The target is the Mos1 transposase HTH domain-containing protein from Rhynchophorus ferrugineus.

Target sequence: MDKKEFRVLIKYCFVKGKNTVQAKTWLDAEFPDTTPGKSTIKYWYAKFTRGDMSTEDGERSGRPKEVFTEKNI

Starting antibody Fv, with heavy (HC) and light (LC) chains each numbered sequentially: VH: EVQLVESGGGVVQPGGSLRLSCAASGFTFKKYDMHWVRQAPGKGLEWVSVILVDIGEIYYADSVKGRFSISRDDSKNSLYLQMNSLRTEDTALYYCAKSRPPVDDDGYYDDSAMDVWGQGTTVTVSS VL: QSVLTQPPSASGTPGQRVTISCSGSSSNIGSDYVNWYQQLPGTAPKLLIYSNNKRPSGVPDRFSGSKSGTSASLAISGLQSEDEADYYCAALDDNDNAVFGGGTKLTVL

Folding the sequences together gives this model.
């Protein structure tokens, strides 16, 4: 699975209200040894939490605050 | 040239306080997470704290939680560590370190790596 | 008492390949990226490997990293006398704390 396909799956996890640990666990079960690290998932979650639902590349720094990964879709 | 310069180390008695500073240059300071890492004499590296960009979220190692306070001043390109209630086990060389850019060609966004380190400032806690 | 476990020492002769192991758990190495640092005597640490297996600019390709499950490995091929240093693995844990290995002192014989 390529990097753009993983971004769509990460977005799915976010929309379903999984936190980043739950998302990593679910993706690892489906794609052993090929899932991006949890830091990559946190990067996308931070972007989505800001309301930017695009999966395009962008500039970002820092780790997301865990509170914004709570289930409130 | 990317550069980090620590200062403010010294000798202090147990229970005392010190404030460490780290002056950054050669990069856009406000765009990067900043860390403190320490190394006791003859020992390995021990992570102390990080302050993130954006919302400024802060994390501490359990060994310093409640005693140390990290802060940053983006207008002065400076990172700080306020150390209170110092103990002899806090004796170490204290480094500041900059996270690397999170963007990766393979689509991996890894900001956990510390790509530039200062030379450290020595803190000695003894009676 | 490092969270990540490394052998305290390793050795090799010039030209050999040496590996340094790093053992963690599902909460750190098993879920996020591994970094490696080289610390030459009397100097600050230098980033050697990031994102499990990537080299920063200026790091020779004889240094390589790998990860499998909850363990990581640093390999140094074509060992040189200047590779004599301390080597540390690091990762984030589930609490966004960085954790280091205890370090491995590499001796070039």
């Amino acid at each position: 699975m390529d990097k753009k396909e993983f971004r769509v799956l990460i977005k799915y996890c976010f929309v379903k209200g999984k936190n980043t640990v739950q998302a990593k666990t679910w993706l690892d079960a489906e794609f052993p040894d090929t899932t991006p690290g949890k830091s990559t998932i946190k990067y996308w979650y931070a972007k989505f939490t800001r309301g930017d639902m695009s999966t395009e590349d962008g500039e970002r720094s820092g780790r997301p605050k865990e509170v914004f990964t709570e289930k409130n879709i | 040239e990317v550069q980090l310069v620590e200062s403010g180390g010294g000798v202090v008695q147990p229970g005392g306080s010190l404030r460490l500073s780290c002056a950054a240059s050669g990069f856009t300071f406000k765009k990067y997470d900043m860390h403190w890492v320490r190394q006791a004499p003859g020992k390995g590296l021990e992570w102390v704290s990080v302050i993130l960009v954006d919302i400024g979220e802060i994390y501490y190692a359990d060994s310093v939680k409640g005693r140390f306070s990290i802060s940053r001043d983006d207008s002065k390109n400076s990172l700080y560590l306020q150390m209170n209630s110092l103990r002899t086990e806090d004796t170490a060389l204290y480094y500041c370190a900059k996270s690397r850019p999170p963007v990766d060609d393979d689509g991996y966004y890894d900001d956990s790596a510390m790509d530039v380190w200062g030379q450290g400032t020595t803190v000695t806690v003894s009676s | 008492q490092s969270v990540l476990t490394q052998p305290p020492s390793a050795s090799g002769t010039p030209g050999q390949r040496v590996t340094i192991s790093c053992s963690g758990s599902s909460s750190n190495i098993g879920s996020d990226y591994v970094n490696w640092y080289q610390q030459l005597p009397g100097t600050a640490p230098k980033l050697l490997i990031y994102s499990n297996n990537k080299r920063p600019s200026g790091v020779p390709d004889r240094f390589s990293g790998s990860k499998s499950g909850t363990s990581a490995s640093l390999a140094i091929s074509g060992l040189q006398s200047e590779d004599e240093a301390d080597y540390y693995c690091a990762a984030l844990d589930d609490n966004d704390n960085a954790v280091f290995g205890g370090g491995t002192k590499l001796t070039v014989l």

All structures and binding effects here are computed predictions, not laboratory measurements.

Round 1 makes HC V103K in CDR-H3. Predicted binding verdict: much worsened. The valine only grazes target E59, and with lysine the model finds no reliable pose, so contacts cannot explain the drop. The starting design remains the parent.

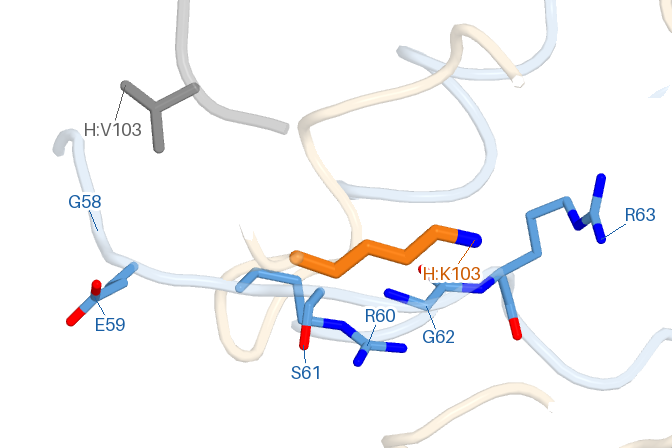
HC V103K overlaid on the parent's pose near target E59, R60 and S61, with the old side chain gray, the new one orange and target residues blue. Throughout, dashed lines are the polar contacts of just the one model drawn; the description keeps to bonds found in a majority of the models.

Round 2 makes HC D111P, also in CDR-H3. Predicted affinity: an improvement over the parent. The aspartate brushes target G62 and R63, while the proline has no stable contact. The pose shifts, bringing HC D54 against target Y43 and HC I55 against target K42, while HC Y109 leaves target W44. The benefit is probably indirect, perhaps from a stiffer loop. This variant becomes the parent.

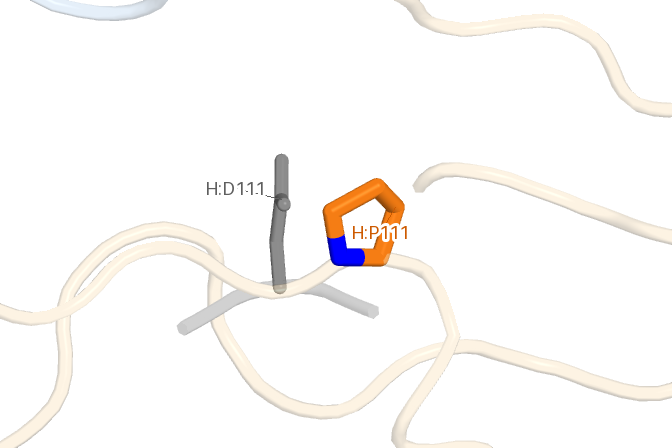
HC D111P, with the old binder overlaid on the new pose and no target residue close enough to draw.

Round 3 pairs HC D54I with LC L92R. In this model, the pair appears to leave the binder better at binding the target. In CDR-H2, isoleucine keeps the packing on target Y43 and adds target G62 and P64, though a backbone hydrogen bond with target R63 goes. LC 92 only skims target K38 and S39 as either residue. A nonpolar side chain plausibly suits the tyrosine ring, but neither mutation is isolated. Both carry forward.

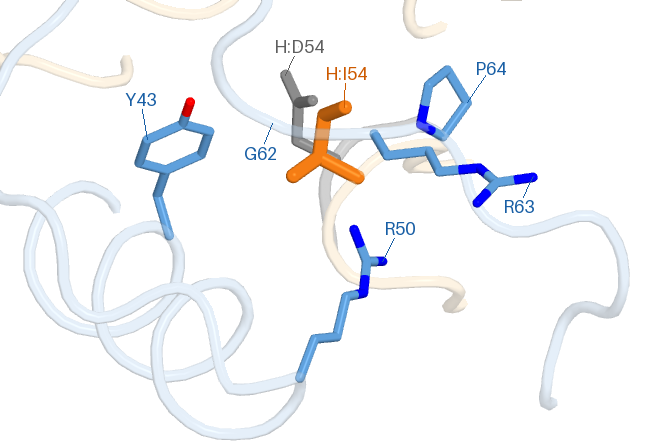
HC D54I among target Y43, R50, G62, R63 and P64.

Round 4 makes LC N97Q in CDR-L3. In simulations of the complex, the variant binds about as favorably as the parent. Asparagine hydrogen-bonds to target N72, which the longer glutamine hardly reaches, and LC S27 loses its backbone hydrogen bond with target K38. These bonds seem to matter little here. The parent stays.

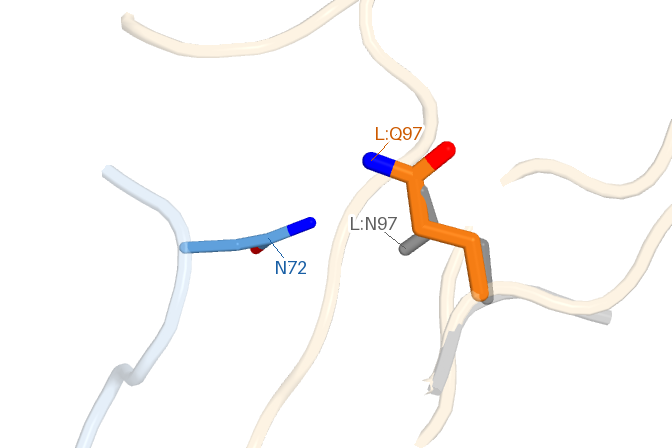
LC N97Q beside target N72.

Round 5 combines HC E57K, P101N and V103K with LC A98T. According to the structural model, the set greatly increases binding. HC 57 gives up salt bridges to target K42 and K71, HC 103 loosens its contact with target Y43, and HC 101 and LC 98 have no lasting contact before or after.

The gains lie elsewhere in a shifted pose: HC I55 packs on target A46, HC P102 packs on target Y43, and HC D106 makes a backbone hydrogen bond with target R7. Meanwhile, CDR-H2 releases target P64, K65 and F68. This round cannot assign credit to any one mutation, and all four enter the parent.

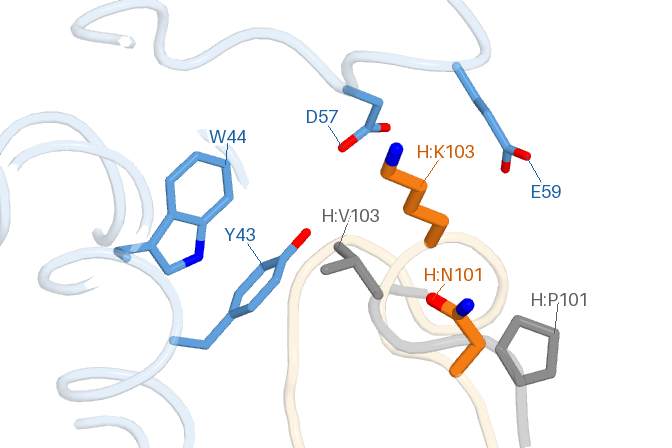
HC V103K and P101N near target Y43, W44, D57 and E59.

Round 6 combines HC I55L with LC S27D, S31R and Y33G. With these in place, the binder is predicted to hold the target far more loosely. Glycine removes the hydrogen bonds and packing of LC Y33 at target G37 and T40. LC R31 puts positive charge beside target K38 and K42, where repulsion is likely. HC 55 also loses target A46, and LC 27 loses target K38. Any of these could contribute, and none is kept.

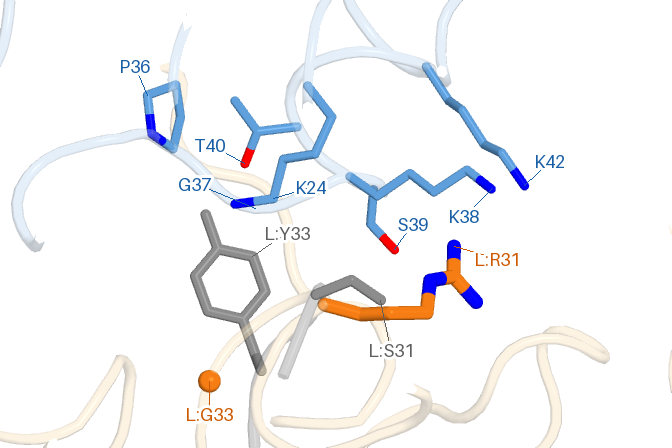
LC S31R and Y33G near target G37, K38, T40 and K42.

Round 7 makes HC Y109H in CDR-H3. Predicted binding verdict: worsened. Histidine retains packing on target Y43 and backbone hydrogen bonding with target T40, but no longer packs on target S39. Nearby, HC Y108 leaves target F6 and HC P111 leaves target S39. The smaller ring may support the loop less well, and the parent keeps its tyrosine.

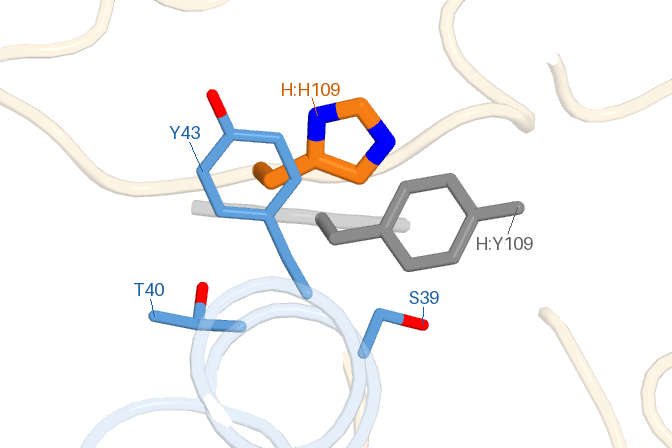
HC Y109H against target S39, T40 and Y43.

Round 8 makes the reversion HC K103V. Predicted affinity: a steep decline from the parent. Valine packs on target Y43, which lysine only grazes, yet the pose shifts, HC P102 loses that same tyrosine and HC Y108 loses target F6. Lysine is therefore favored in this background, although it was costly in round 1. Its direct contacts do not explain why; it may help set the loop's position. HC K103 stays.

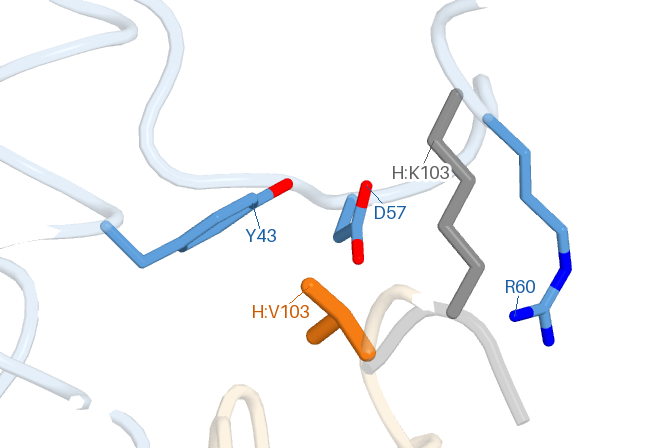
HC K103V near target Y43, D57 and R60, with the old binder overlaid on the new pose.

Round 9 pairs HC D106L with LC S31D. In this model, the pair appears to leave the binder much worse at binding the target. Leucine keeps the backbone hydrogen bond with target R7 but loses the salt bridge and packing with target K3. LC D31 keeps the backbone pairing with target K38, trading serine's other hydrogen bond for packing. The pose also moves. The missing salt bridge is a plausible, unisolated cause, and the parent stands.

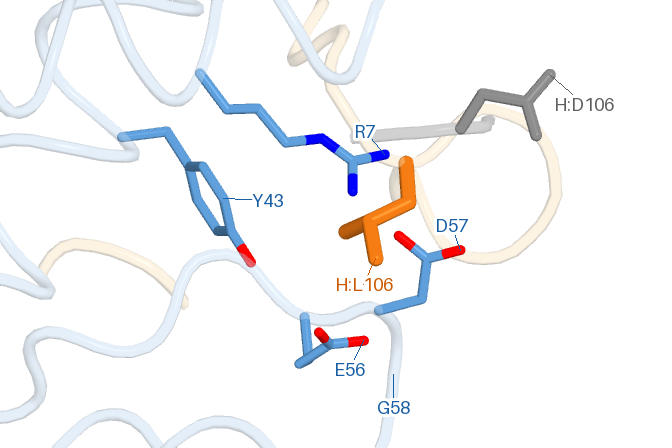
HC D106L near target R7, D57 and G58, with the old binder overlaid on the new pose.

Round 10 pairs HC Y109G with HC P111D. In simulations, this variant binds far less favorably than the parent. The tyrosine and proline both pack on target S39, and the tyrosine also on target Y43. Without them, no dependable pose emerges, perhaps because CDR-H3 loses both bulk and rigidity. Neither mutation is kept.

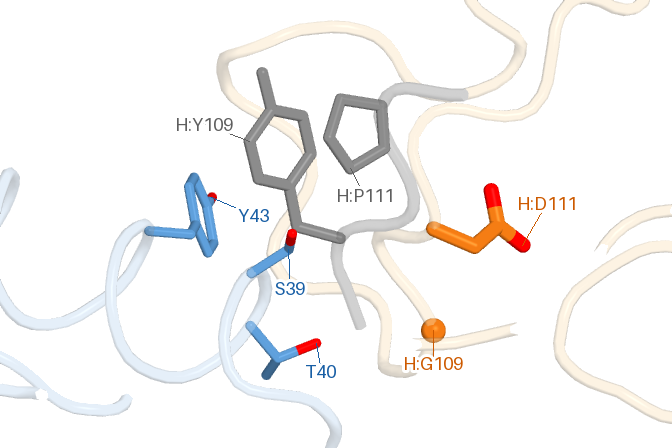
HC Y109G and P111D overlaid on the parent's pose at target S39, T40 and Y43.

Round 11 combines HC I54G and Y108I with LC S31T and Y33F. According to the structural model, binding decreases sharply. HC G54 has no side chain to lay on target Y43, and HC I108 holds target F6 and P36 but loses K3. LC T31 keeps only the backbone pairing with target K38. LC F33 lacks the hydroxyl and loses the hydrogen bonds to target G37 and T40, suggesting that a ring alone is insufficient, though the effects cannot be separated. The parent is unchanged.

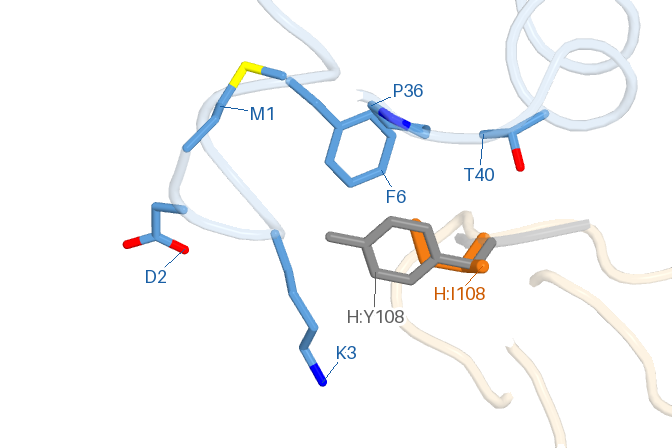
HC Y108I near target K3, F6 and P36.

Round 12 combines HC D106Y and Y109F with LC Y33S and D96N. Carrying these, the binder is expected to grip the target much more weakly. HC F109 reproduces the tyrosine's contacts, so the cause probably lies elsewhere. Neutral residues at HC 106 and LC 96 remove the salt bridges to target K3 and K42, and the short LC S33 scarcely reaches target G37. The set is dropped.

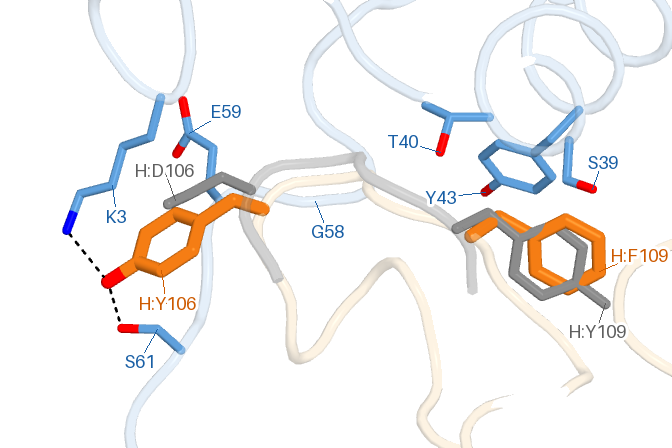
HC D106Y and Y109F near target K3, S39, T40 and Y43, with the old binder overlaid on the new pose.

Round 13 makes the reversions HC I54D and P111D. Predicted binding verdict: greatly worsened. Aspartates replace the nonpolar residues that pack on target Y43 and S39, and the model cannot settle on a pose. This agrees with rounds 2 and 3 without showing which position matters more. The parent is retained.

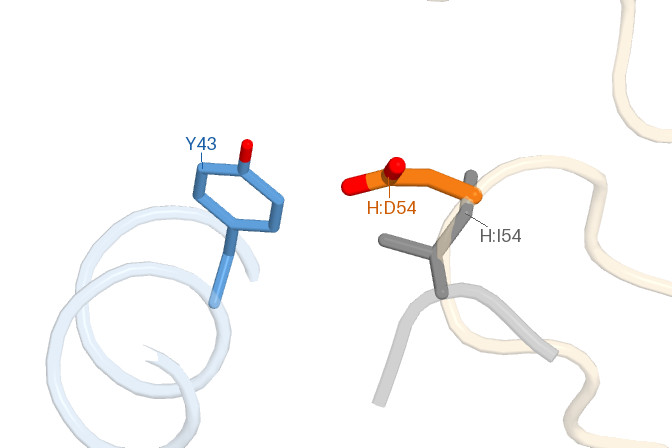
HC I54D beside target Y43.

Round 14 makes HC Y109V. Predicted affinity: a large decline from the parent. Valine packs on target T40 and Y43 and keeps backbone hydrogen bonding with T40, but loses target S39. The pose shifts, breaking the HC D106 salt bridge to target K3 and pulling HC Y108 off target F6. As with histidine, a smaller side chain seems to unsettle the surrounding loop. Tyrosine stays.

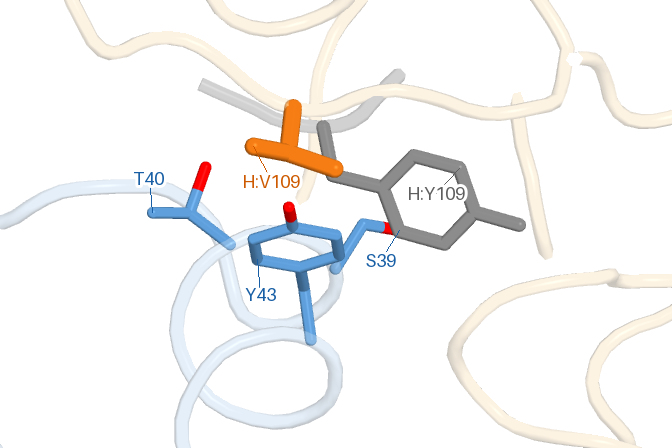
HC Y109V against target S39, T40 and Y43.

Round 15 combines HC I54V, I55V and Y109P with LC D96L. In this model, the binder appears far worse at binding the target. No trustworthy pose results, so explanations are tentative. The valines shorten side chains that pack on target Y43 and A46, proline removes an aromatic ring and a backbone NH, and leucine cannot form the salt bridge to target K42. None carries forward.

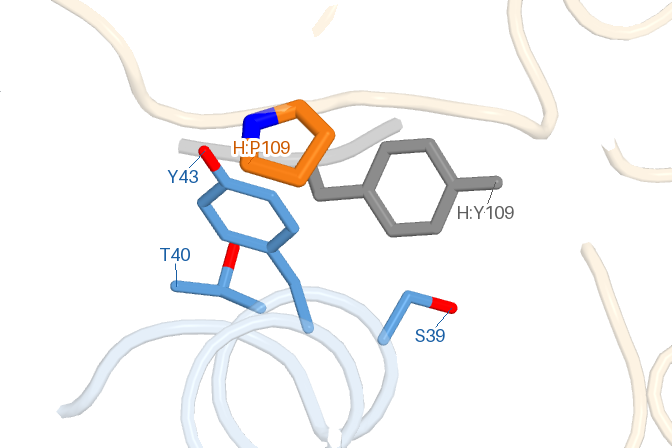
HC Y109P overlaid on the parent's pose at target S39, T40 and Y43.

Round 16 pairs HC I55P with LC R92Y. In simulations, the variant binds much less favorably than the parent. Proline still packs on target A46, and tyrosine turns a glancing contact with target S39 into packing. However, the pose shifts: HC I54 gains target A46, K47 and R50 while HC D106 loses target K3 and R7. The new packing apparently fails to compensate, and the parent stays.

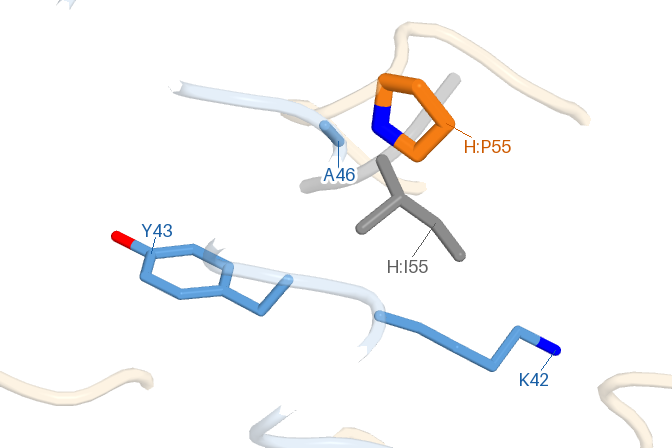
HC I55P near target K42, Y43 and A46.

The best design comes from round 5 and is predicted to bind far better than the start, with a confidently modelled interface. It carries HC D54I, E57K, P101N, V103K and D111P, plus LC L92R and A98T.

Final sequence: VH: EVQLVESGGGVVQPGGSLRLSCAASGFTFKKYDMHWVRQAPGKGLEWVSVILVIIGKIYYADSVKGRFSISRDDSKNSLYLQMNSLRTEDTALYYCAKSRNPKDDDGYYDPSAMDVWGQGTTVTVSS VL: QSVLTQPPSASGTPGQRVTISCSGSSSNIGSDYVNWYQQLPGTAPKLLIYSNNKRPSGVPDRFSGSKSGTSASLAISGLQSEDEADYYCAARDDNDNTVFGGGTKLTVL

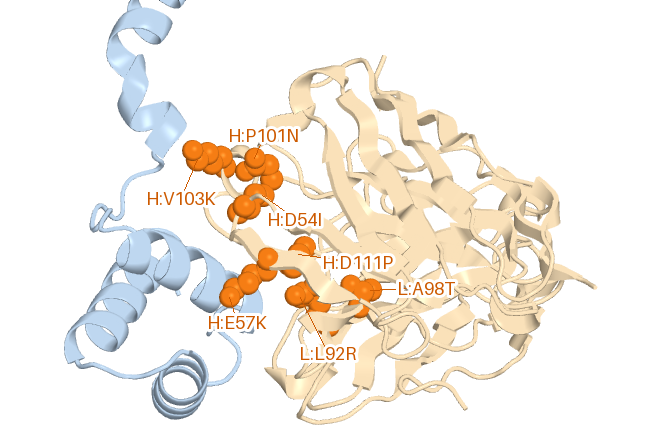
The final complex, with the target pale blue, the binder pale orange and side chains that differ from the start as orange spheres.

The predictions favor a binder that covers the target helix around S39 to A46 and pairs acids with nearby lysines. Single mutations most clearly support a large aromatic at HC 109, against target S39 and Y43, along with proline at HC 111 and, in this background, lysine at HC 103.

Other preferences rest on contacts and combined mutations. They favor nonpolar side chains at HC 54, 55 and 102 against target Y43 and A46, and tyrosine at HC 108 against target K3, F6 and P36. LC Y33 supplies a ring and hydroxyl for target G37 and T40, while LC S31 and D32 hydrogen-bond with target K38 and S39. Aspartates at HC 106, LC 94 and LC 96 meet target K3, K38 and K42, respectively.

The predictions argue against shrinking HC 109 or LC 33, neutralizing HC D106 or LC D96, placing arginine at LC 31, or gaining local packing at the cost of CDR-H3's hold on target K3, F6 and R7.